Designing an antibody Fv against a Shewanella UPF0033 domain-containing protein

Target (residues unprefixed): MNMKTVDARGLSCPTPVVLTMQALEVAQDFKVLVDNPVALERITRMLKDKHNIVPSIENEGDDIIIHVQ

Starting Fv (heavy chain H:, light chain L:, each numbered sequentially): VH: QVQLVQSGAEVKKPGASVKVSCRASGYTFKYSVASWVRQAPGQGLEWMGWILPKIDDTDYSQKLQGRVTMTTDTSTNTVYMELRTLQSDDTAVYYCARSFYDEFDESGGTVMQVWGQGTTVTVSS VL: DVVMTQSPLSLPVTLGQPASISCRSSQSLLNSRGYYYLNWFQQGPGQSPRRLIYKASDRASGVPDRFSGSGSGTDFTLKISRVEAEDVGVYYCMQDLQTDNTFGGGTKVEIK

The predicted pose of the binder on its target:
């Protein structure tokens, strides 16, 4: 059982958002890894505003895990 | 094979606005980001901001925040940069550049991969 | 917020000889994926910039093998192994680790 993981840690905006959009086209259930609050904010806003998705957020040390659907 | 063609040179008076267009033609990837960079005469390159056309997400340099707006027309594969309240120190060549994302590139894409020819904007009284 | 400092400002070179350009960032450009988000651009006289190097050491498509990038942390170098007449112009480093991409001040390469 392999859930898709989008590793967007250390990437400058807007790349984490682009990778999340690409994942949305091929998966319904996945997670996105980011390591800064700006990426988190932009991804969650895009998910809510463009896709009507409210993801769950998990913190693991300095990493942020965005659970989509 | 992607080419970026920008609109022609403009001469403006202080206080006016300018809107520069940048049209992509040729083969393109599914996702792209457009960046705008300007170069005053004899000076280096200055980043102005980017737009992600697919969702109209933008980010602007702090220096230009409030005076710059970037927009897109996806039907013509064109992005626009409008700079308002022009001053003489806005005289520069304005470049668009695009970053394209390959669906198989797990490294997170590449920045400013293709550049337009530049648009000279002269602000004089 | 990341300051990029290039040296030298001007670099006169002899045709066929190597050239080296330095770029220093005010903070590390290493991301958590193990990449350095450092780019090099070349701008010939009267021309648009073109990308030479990304991720500190990867050559962009169509860039000749005589161009190479290296470095780590905050210190980066662009090398031209044998300078050709077409290499004249201004070279810029740029960081894309932060959302506000910032350029170095440029290094002008001239044939002496």
């Amino acid at each position: 059982m392999n859930m898709k993981t989008v590793d967007a840690r250390g990437l400058s905006c807007p790349t984490p958002v682009v990778l999340t959009m690409q994942a949305l086209e091929v998966a319904q259930d996945f997670k996105v890894l980011v390591d800064n609050p700006v990426a988190l904010e932009r991804i969650t806003r895009m998910l809510k505003d463009k896709h009507n998705i409210v993801p769950s957020i998990e913190n693991e040390g300095d990493d942020i895990i965005i659970h989509v659907q | 094979q992607v080419q970026l063609v920008q609109s022609g040179a403009e001469v403006k008076k202080p206080g006016a606005s300018v809107k520069v267009s940048c049209r992509a033609s040729g083969y393109t990837f599914k996702y792209s980001v457009a960046s705008w960079v300007r170069q005053a005469p004899g000076q280096g390159l200055e980043w102005m901001g980017w737009i992600l056309p697919k969702i109209d997400d933008t980010d602007y340099s702090q220096k230009l925040q409030g005076r710059v707006t970037m927009t897109t027309d996806t039907s013509t594969n064109t992005v626009y940069m409008e700079l308002r309240t022009l001053q003489s120190d806005d005289t520069a060549v304005y470049y668009c550049a695009r970053s394209f994302y390959d669906e198989f590139d797990e490294s997170g894409g590449t920045v400013m991969q293709v550049w337009g020819q530049g648009t000279t904007v002269t602000v004089s009284s | 917020d990341v300051v990029m400092t290039q040296s030298p400002l001007s670099l006169p070179v002899t045709l066929g000889q190597p050239a080296s350009i330095s770029c220093r960032s005010s903070q590390s450009l290493l991301n958590s994926r193990g990449y350095y988000y450092l780019n090099w651009f070349q701008q010939g006289p009267g021309q648009s910039p073109r990308r030479l190097i990304y991720k500190a050491s990867d050559r962009a498509s169509g860039v000749p093998d005589r161009f190479s990038g290296s470095g780590s942390g905050t210190d980066f170098t662009l090398k031209i192994s044998r300078v050709e007449a077409e290499d004249v112009g201004v070279y810029y480093c740029m960081q894309d680790l932060q959302t506000d991409n910032t350029f170095g001040g440029g290094t002008k390469v001239e044939i002496k």

All structures and binding changes here are computed predictions, not laboratory measurements.

1. L:Gln98 in CDR-L3 has no steady target contact. Does serine in its place give the target a stronger partner? Result: No, a predicted equivalent, so the starting design remains the baseline, the best so far. The serine only grazes Ser12.

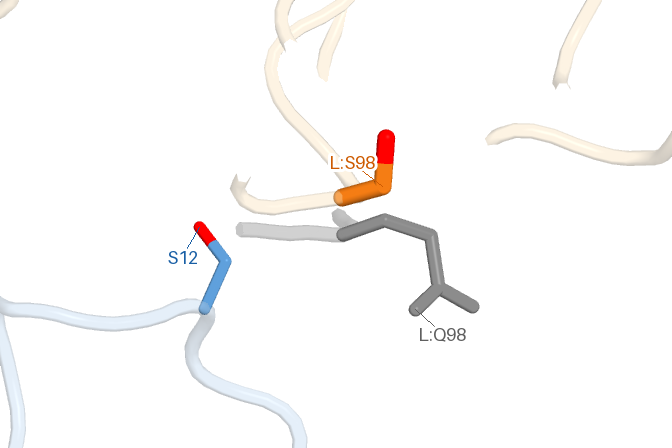
Serine in place of L:Gln98 near Ser12, with the old side chain gray, the new one orange and target residues blue. Here and below, any dashes link polar atoms that lie close in one sampled model; some don't hold up in repeat predictions, and the text doesn't count them.

2. H:Gly108 in CDR-H3 brushes Leu11. What is the verdict on arginine in its place? Result: Neutral, with predicted binding unchanged, and the baseline stays. Arginine rests against Leu11, apparently to little benefit.

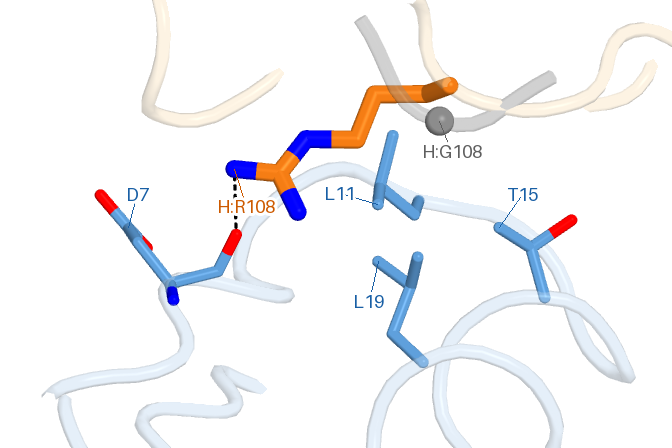
Arginine in place of H:Gly108, with Asp7, Leu11, Thr15 and Leu19.

3. H:Glu103 in CDR-H3 scarcely reaches Gln22. What happens with arginine in its place? Result: Predicted binding improves, and this becomes the baseline. The arginine's backbone hydrogen-bonds to Gln22, and neighbouring H:Phe104 gains contact with Met3, suggesting a better-seated loop.

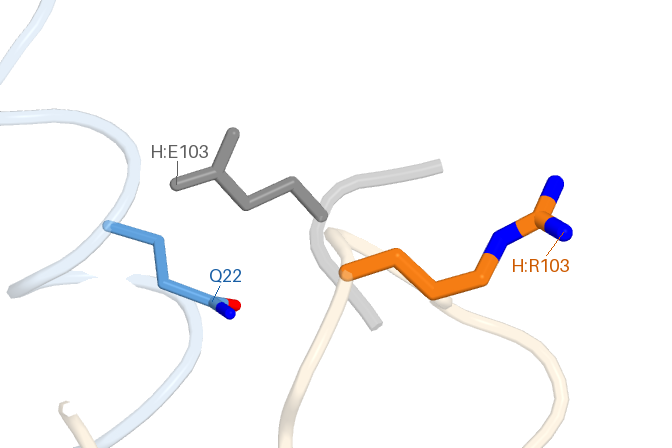
Arginine in place of H:Glu103, with Gln22.

4. H:Phe104 lies against Met3, Val6, Leu19 and Gln22. Does binding survive intact with serine in its place? Result: No, it is predicted to weaken. Serine makes no steady contact, and H:Glu106 loses Asp7. This largely nonpolar patch probably needs a bulky hydrophobic partner.

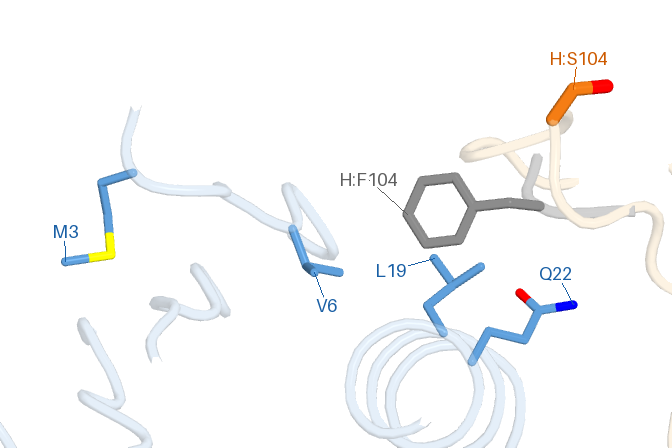
Serine in place of H:Phe104, with Met3, Val6, Leu19 and Gln22.

5. H:Asp57 in CDR-H2 forms salt bridges with Arg42 and Arg45. Does a variant with proline in its place outperform the baseline? Result: No, it underperforms in the prediction. Proline touches Arg42 but cannot pair with either charge, and H:Trp50 loses Cys13 and Arg42. Both losses may contribute.

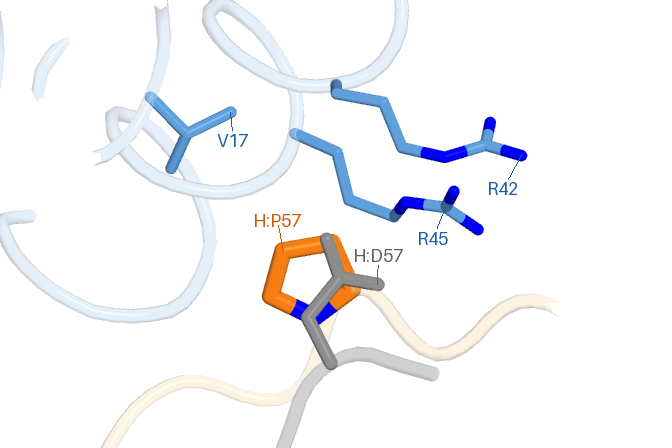
Proline in place of H:Asp57, with Val17, Arg42 and Arg45.

6. H:Gly109 in CDR-H3 has no steady contact, L:Tyr37 in CDR-L1 hydrogen-bonds to the Gly10 and Leu11 backbone, and L:Thr99 in CDR-L3 touches Cys13. Do serine, arginine and aspartate in their respective places make a stronger partner? Result: Yes, a stronger predicted partner, and all three enter the baseline. L:Asp99 adds a hydrogen bond to the Cys13 backbone, L:Arg37 only skims Gly10 and Leu11, and H:Ser109 gains no contact. The new bond may help, but this variant cannot apportion credit.

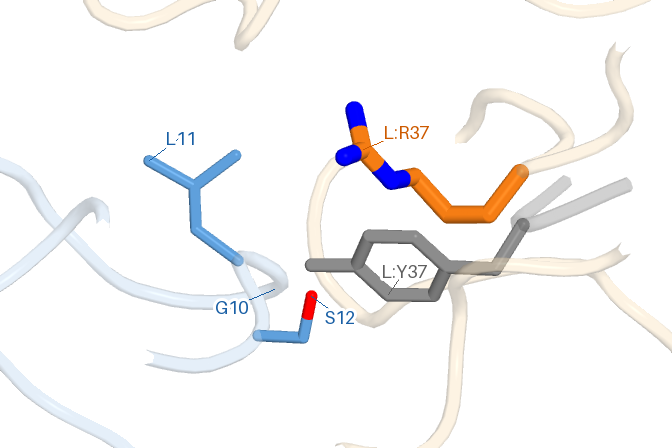
Arginine in place of L:Tyr37, with Gly10, Leu11 and Ser12.

7. H:Tyr31 in CDR-H1 covers Val18, Met21 and Gln22 and hydrogen-bonds to Glu25. H:Trp50 in CDR-H2 meets Cys13, Pro14 and Arg42, while L:Arg37 skims Gly10 and Leu11. What is the verdict on histidine, valine and serine in their respective places? Result: Unfavourable, with far weaker predicted binding. Histidine keeps only the Glu25 bond, valine keeps only Pro14, and serine has no steady contact. Lost aromatic packing is a plausible cause.

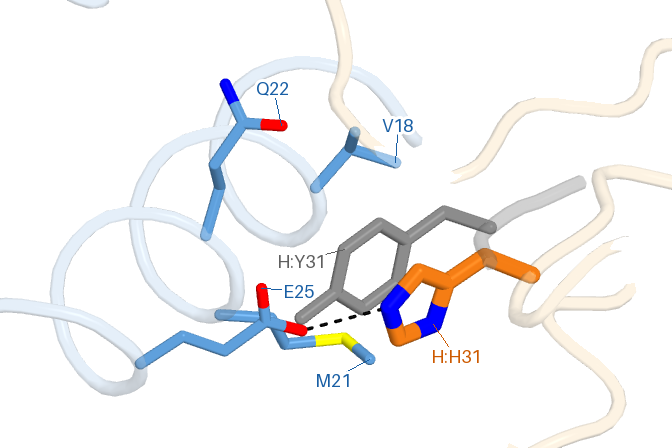
Histidine in place of H:Tyr31, with Val18, Met21, Gln22 and Glu25.

8. H:Tyr31 lies along the helix from Val18 to Glu25, H:Ile55 in CDR-H2 contacts Met21, Met46 and Lys50, and H:Asp105 in CDR-H3 grazes Leu19. What happens with leucine in place of each? Result: Predicted binding gets much weaker. H:Leu55 preserves its contacts, but H:Leu31 loses Glu25 and H:Leu105 has no steady partner. The H:Arg103 bond to Gln22 also goes, so the damage may involve both CDR-H1 and CDR-H3.

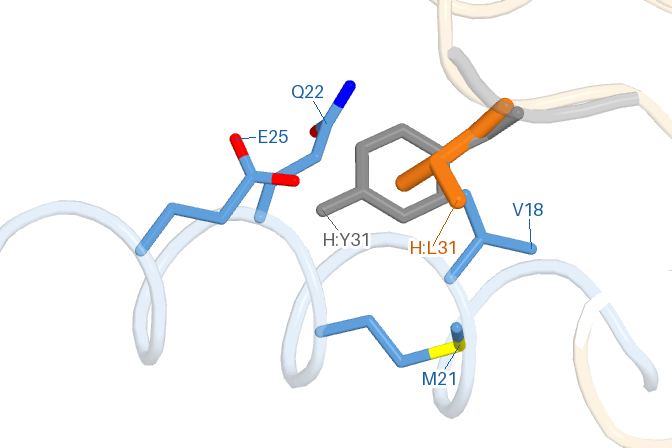
Leucine in place of H:Tyr31, with Val18, Met21, Gln22 and Glu25.

9. L:Asp58 in CDR-L2 makes no steady target contact. Does binding survive intact with asparagine in its place? Result: Yes, and it is predicted to improve, giving a new baseline. Asparagine makes no contact either. Elsewhere, L:Arg33 comes near the like-charged Arg9, and H:Ile55 loses Met21. These contacts do not explain the gain.

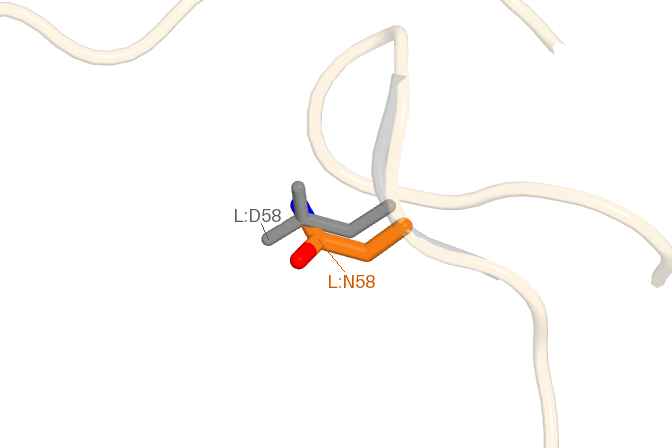
Asparagine in place of L:Asp58, with no target residue close enough to draw.

10. H:Asp57 pairs with Arg42 and Arg45. Does a variant with glycine in its place outperform the baseline? Result: No, it is predicted to fall far short. Both salt bridges vanish. As proline also loses ground here, the negative charge facing these helical arginines probably matters.

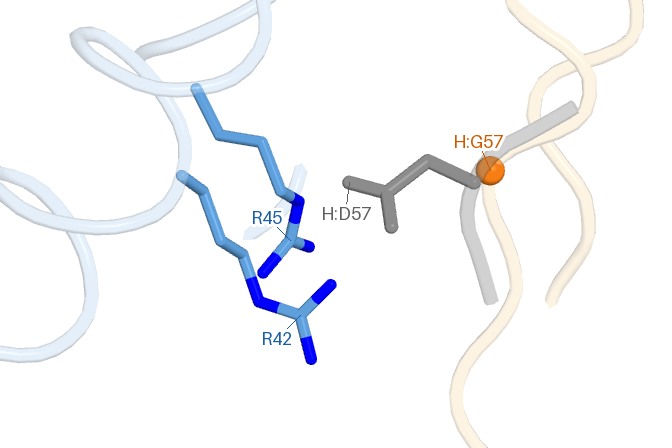
Glycine in place of H:Asp57, with Arg42 and Arg45.

11. L:Arg37 lightly touches Gly10 and Leu11. Does restoring tyrosine in its place make a stronger partner? Result: No, a weaker predicted one, although tyrosine packs against Leu11. This supports arginine's own contribution to variant 6, for reasons the contacts do not reveal.

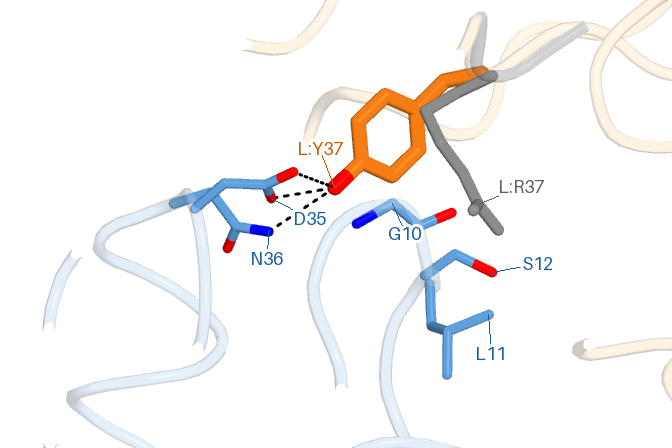
Tyrosine in place of L:Arg37 near Gly10, Leu11 and Ser12, with the old binder overlaid on the new pose.

12. L:Asp99 touches Cys13 and hydrogen-bonds to its backbone. What is the verdict on proline in its place? Result: Unfavourable, with much weaker predicted binding. Proline loses Cys13 altogether, probably because its ring cannot supply the bond and may reshape the loop.

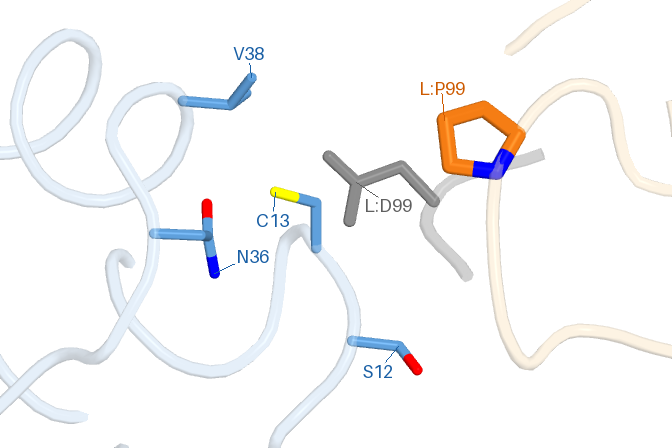
Proline in place of L:Asp99, with Ser12, Cys13, Asn36 and Val38.

13. In CDR-H3, H:Asp105 brushes Leu19, while H:Ser107 and H:Gly108 brush Leu11. What happens with valine, tyrosine and histidine in their respective places? Result: Predicted binding drops sharply. Tyrosine settles against Leu11 and Leu19, but H:Arg103 loses its Gln22 bond and H:Phe104 loses Met3 and Val6. The added bulk may displace the loop from more useful contacts.

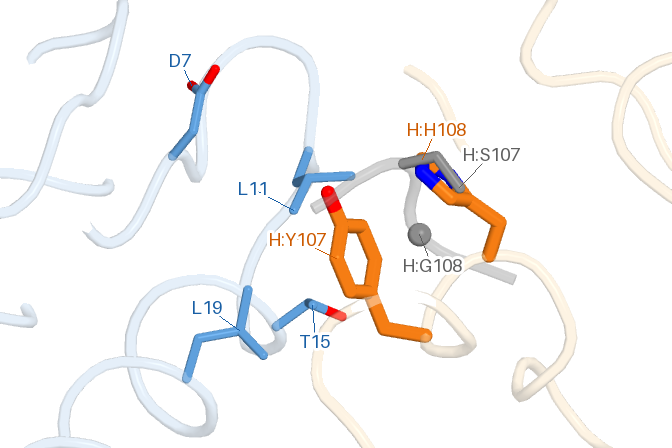
Tyrosine and histidine in place of H:Ser107 and H:Gly108 near Leu11 and Leu19, with the old binder overlaid on the new pose.

14. Hydrogen bonds link H:Arg103 to Gln22, H:Glu106 to the Asp7 backbone, and L:Ser32 in CDR-L1 to Asp35 and the Gly10 backbone. Does binding survive intact with methionine in place of H:Arg103 and tyrosine in place of the other two? Result: No, it is predicted to weaken greatly. H:Tyr106 finds Leu19 and L:Tyr32 bonds to Arg9, but the original bonds disappear and H:Phe104 loses Met3 and Val6. The new contacts apparently cannot compensate.

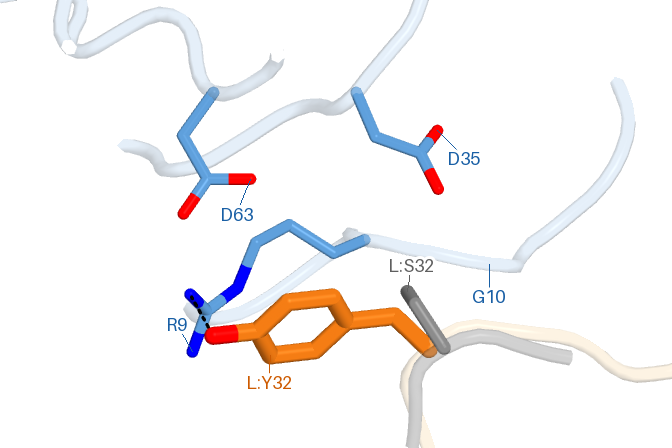
Tyrosine in place of L:Ser32, with Arg9, Gly10, Asp35 and Asp63.

15. H:Tyr31 spans Val18 to Glu25, H:Ser107 grazes Leu11, and L:Ser32 bonds to Gly10 and Asp35. Does a variant with glutamate, glycine and threonine in their respective places outperform the baseline? Result: No, its predicted binding is far poorer. Threonine preserves serine's bonds and glycine makes only glancing contacts. Glutamate retains packing only with Val18 and sits near Glu25, suggesting charge repulsion, though lost contacts at H:Arg103 and H:Phe104 may also count.

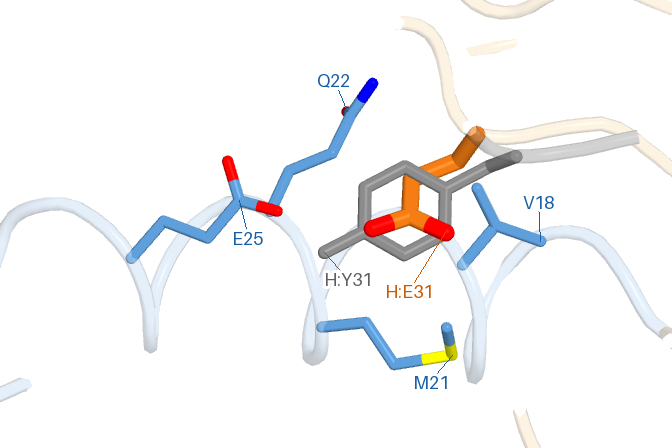
Glutamate in place of H:Tyr31, with Val18, Met21, Gln22 and Glu25.

16. H:Ser109 has no steady target contact. Does restoring glycine in its place make a stronger partner? Result: No, a far weaker predicted one. Glycine makes no contact either, but the Gln22 bond shifts from the H:Arg103 backbone to its neighbours, and H:Phe104 loses Val6. Serine may therefore help by holding CDR-H3 in shape.

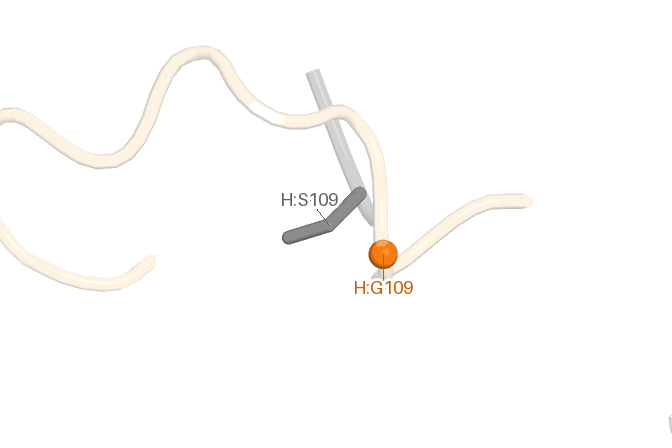
Glycine in place of H:Ser109, with no target residue close enough to draw.

17. L:Ser32 bonds to Gly10 and Asp35, L:Arg33 forms a salt bridge with Asp7 and lies against Arg9, and L:Leu97 in CDR-L3 grazes Ser12. What is the verdict on asparagine, leucine and valine in their respective places? Result: Unfavourable, with a large predicted loss. Asparagine bonds to the Arg9 backbone instead, leucine only brushes Leu11, and valine still grazes Ser12. Losing the links to Asp7 and Asp35 probably hurts, as may the loss of much of H:Phe104's packing.

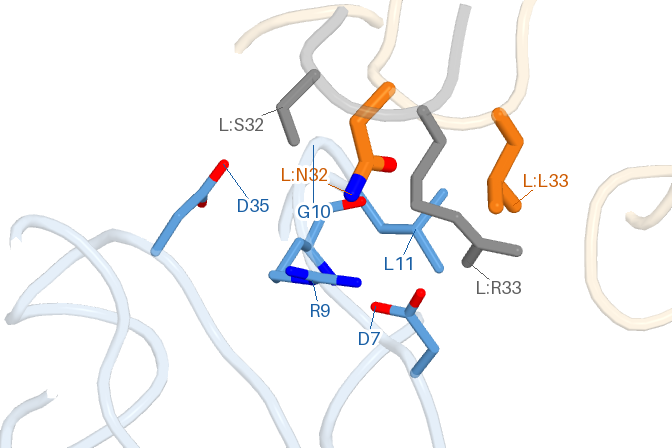
Asparagine and leucine in place of L:Ser32 and L:Arg33, with Asp7, Arg9, Gly10, Leu11 and Asp35.

18. L:Arg33, beside Arg9, holds Asp7 through a salt bridge and a hydrogen bond to its backbone. What happens with lysine in place of L:Arg33? Result: Predicted binding is roughly unchanged, and the baseline stays. Lysine keeps both links to Asp7, suggesting that either positive side chain serves.

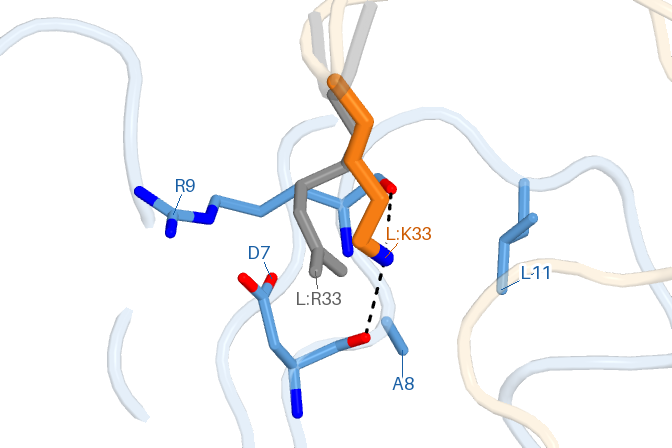
Lysine in place of L:Arg33, with Asp7, Ala8, Arg9 and Leu11.

The best design is variant 9, which has a confidently modelled interface and is predicted to bind far better than the start. It carries arginine in place of H:Glu103, serine in place of H:Gly109, arginine in place of L:Tyr37, asparagine in place of L:Asp58 and aspartate in place of L:Thr99.

Final Fv: VH: QVQLVQSGAEVKKPGASVKVSCRASGYTFKYSVASWVRQAPGQGLEWMGWILPKIDDTDYSQKLQGRVTMTTDTSTNTVYMELRTLQSDDTAVYYCARSFYDRFDESGSTVMQVWGQGTTVTVSS VL: DVVMTQSPLSLPVTLGQPASISCRSSQSLLNSRGYYRLNWFQQGPGQSPRRLIYKASNRASGVPDRFSGSGSGTDFTLKISRVEAEDVGVYYCMQDLQDDNTFGGGTKVEIK

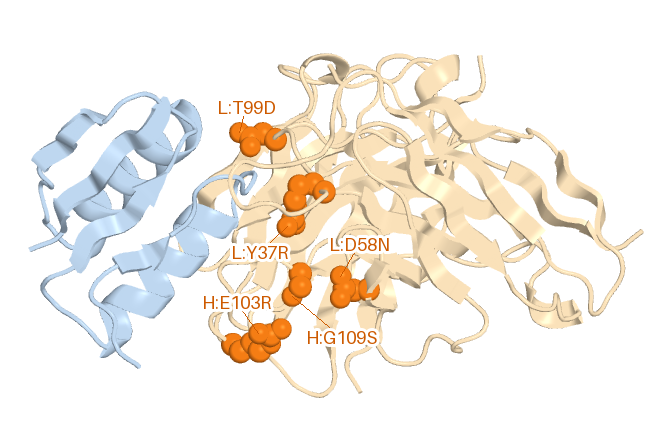
The final complex, with the target pale blue, the binder pale orange and side chains that differ from the start as orange spheres.

For this target, the predictions favour aromatic side chains on its nonpolar patches: H:Phe104 over Met3, Val6 and Leu19 and, judging from combined replacements, H:Tyr31 along the Val18 to Glu25 helix and H:Trp50 at Cys13 and Pro14. They also favour complementary charges, with H:Asp57 facing Arg42 and Arg45, and L:Arg33 or lysine facing Asp7. The exposed backbone from Gly10 to Cys13 appears to suit small hydrogen-bonding groups such as L:Ser32 and L:Asp99.

H:Arg103 and H:Ser109 are favoured too, probably for seating CDR-H3, as are L:Arg37 and L:Asn58 despite little or no direct contact. The predictions argue against removing the H:Asp57 charge, putting proline in place of L:Asp99 or glycine in place of H:Ser109, and, less directly, placing an acid beside Glu25 or adding several larger side chains to CDR-H3 at the expense of H:Phe104's packing.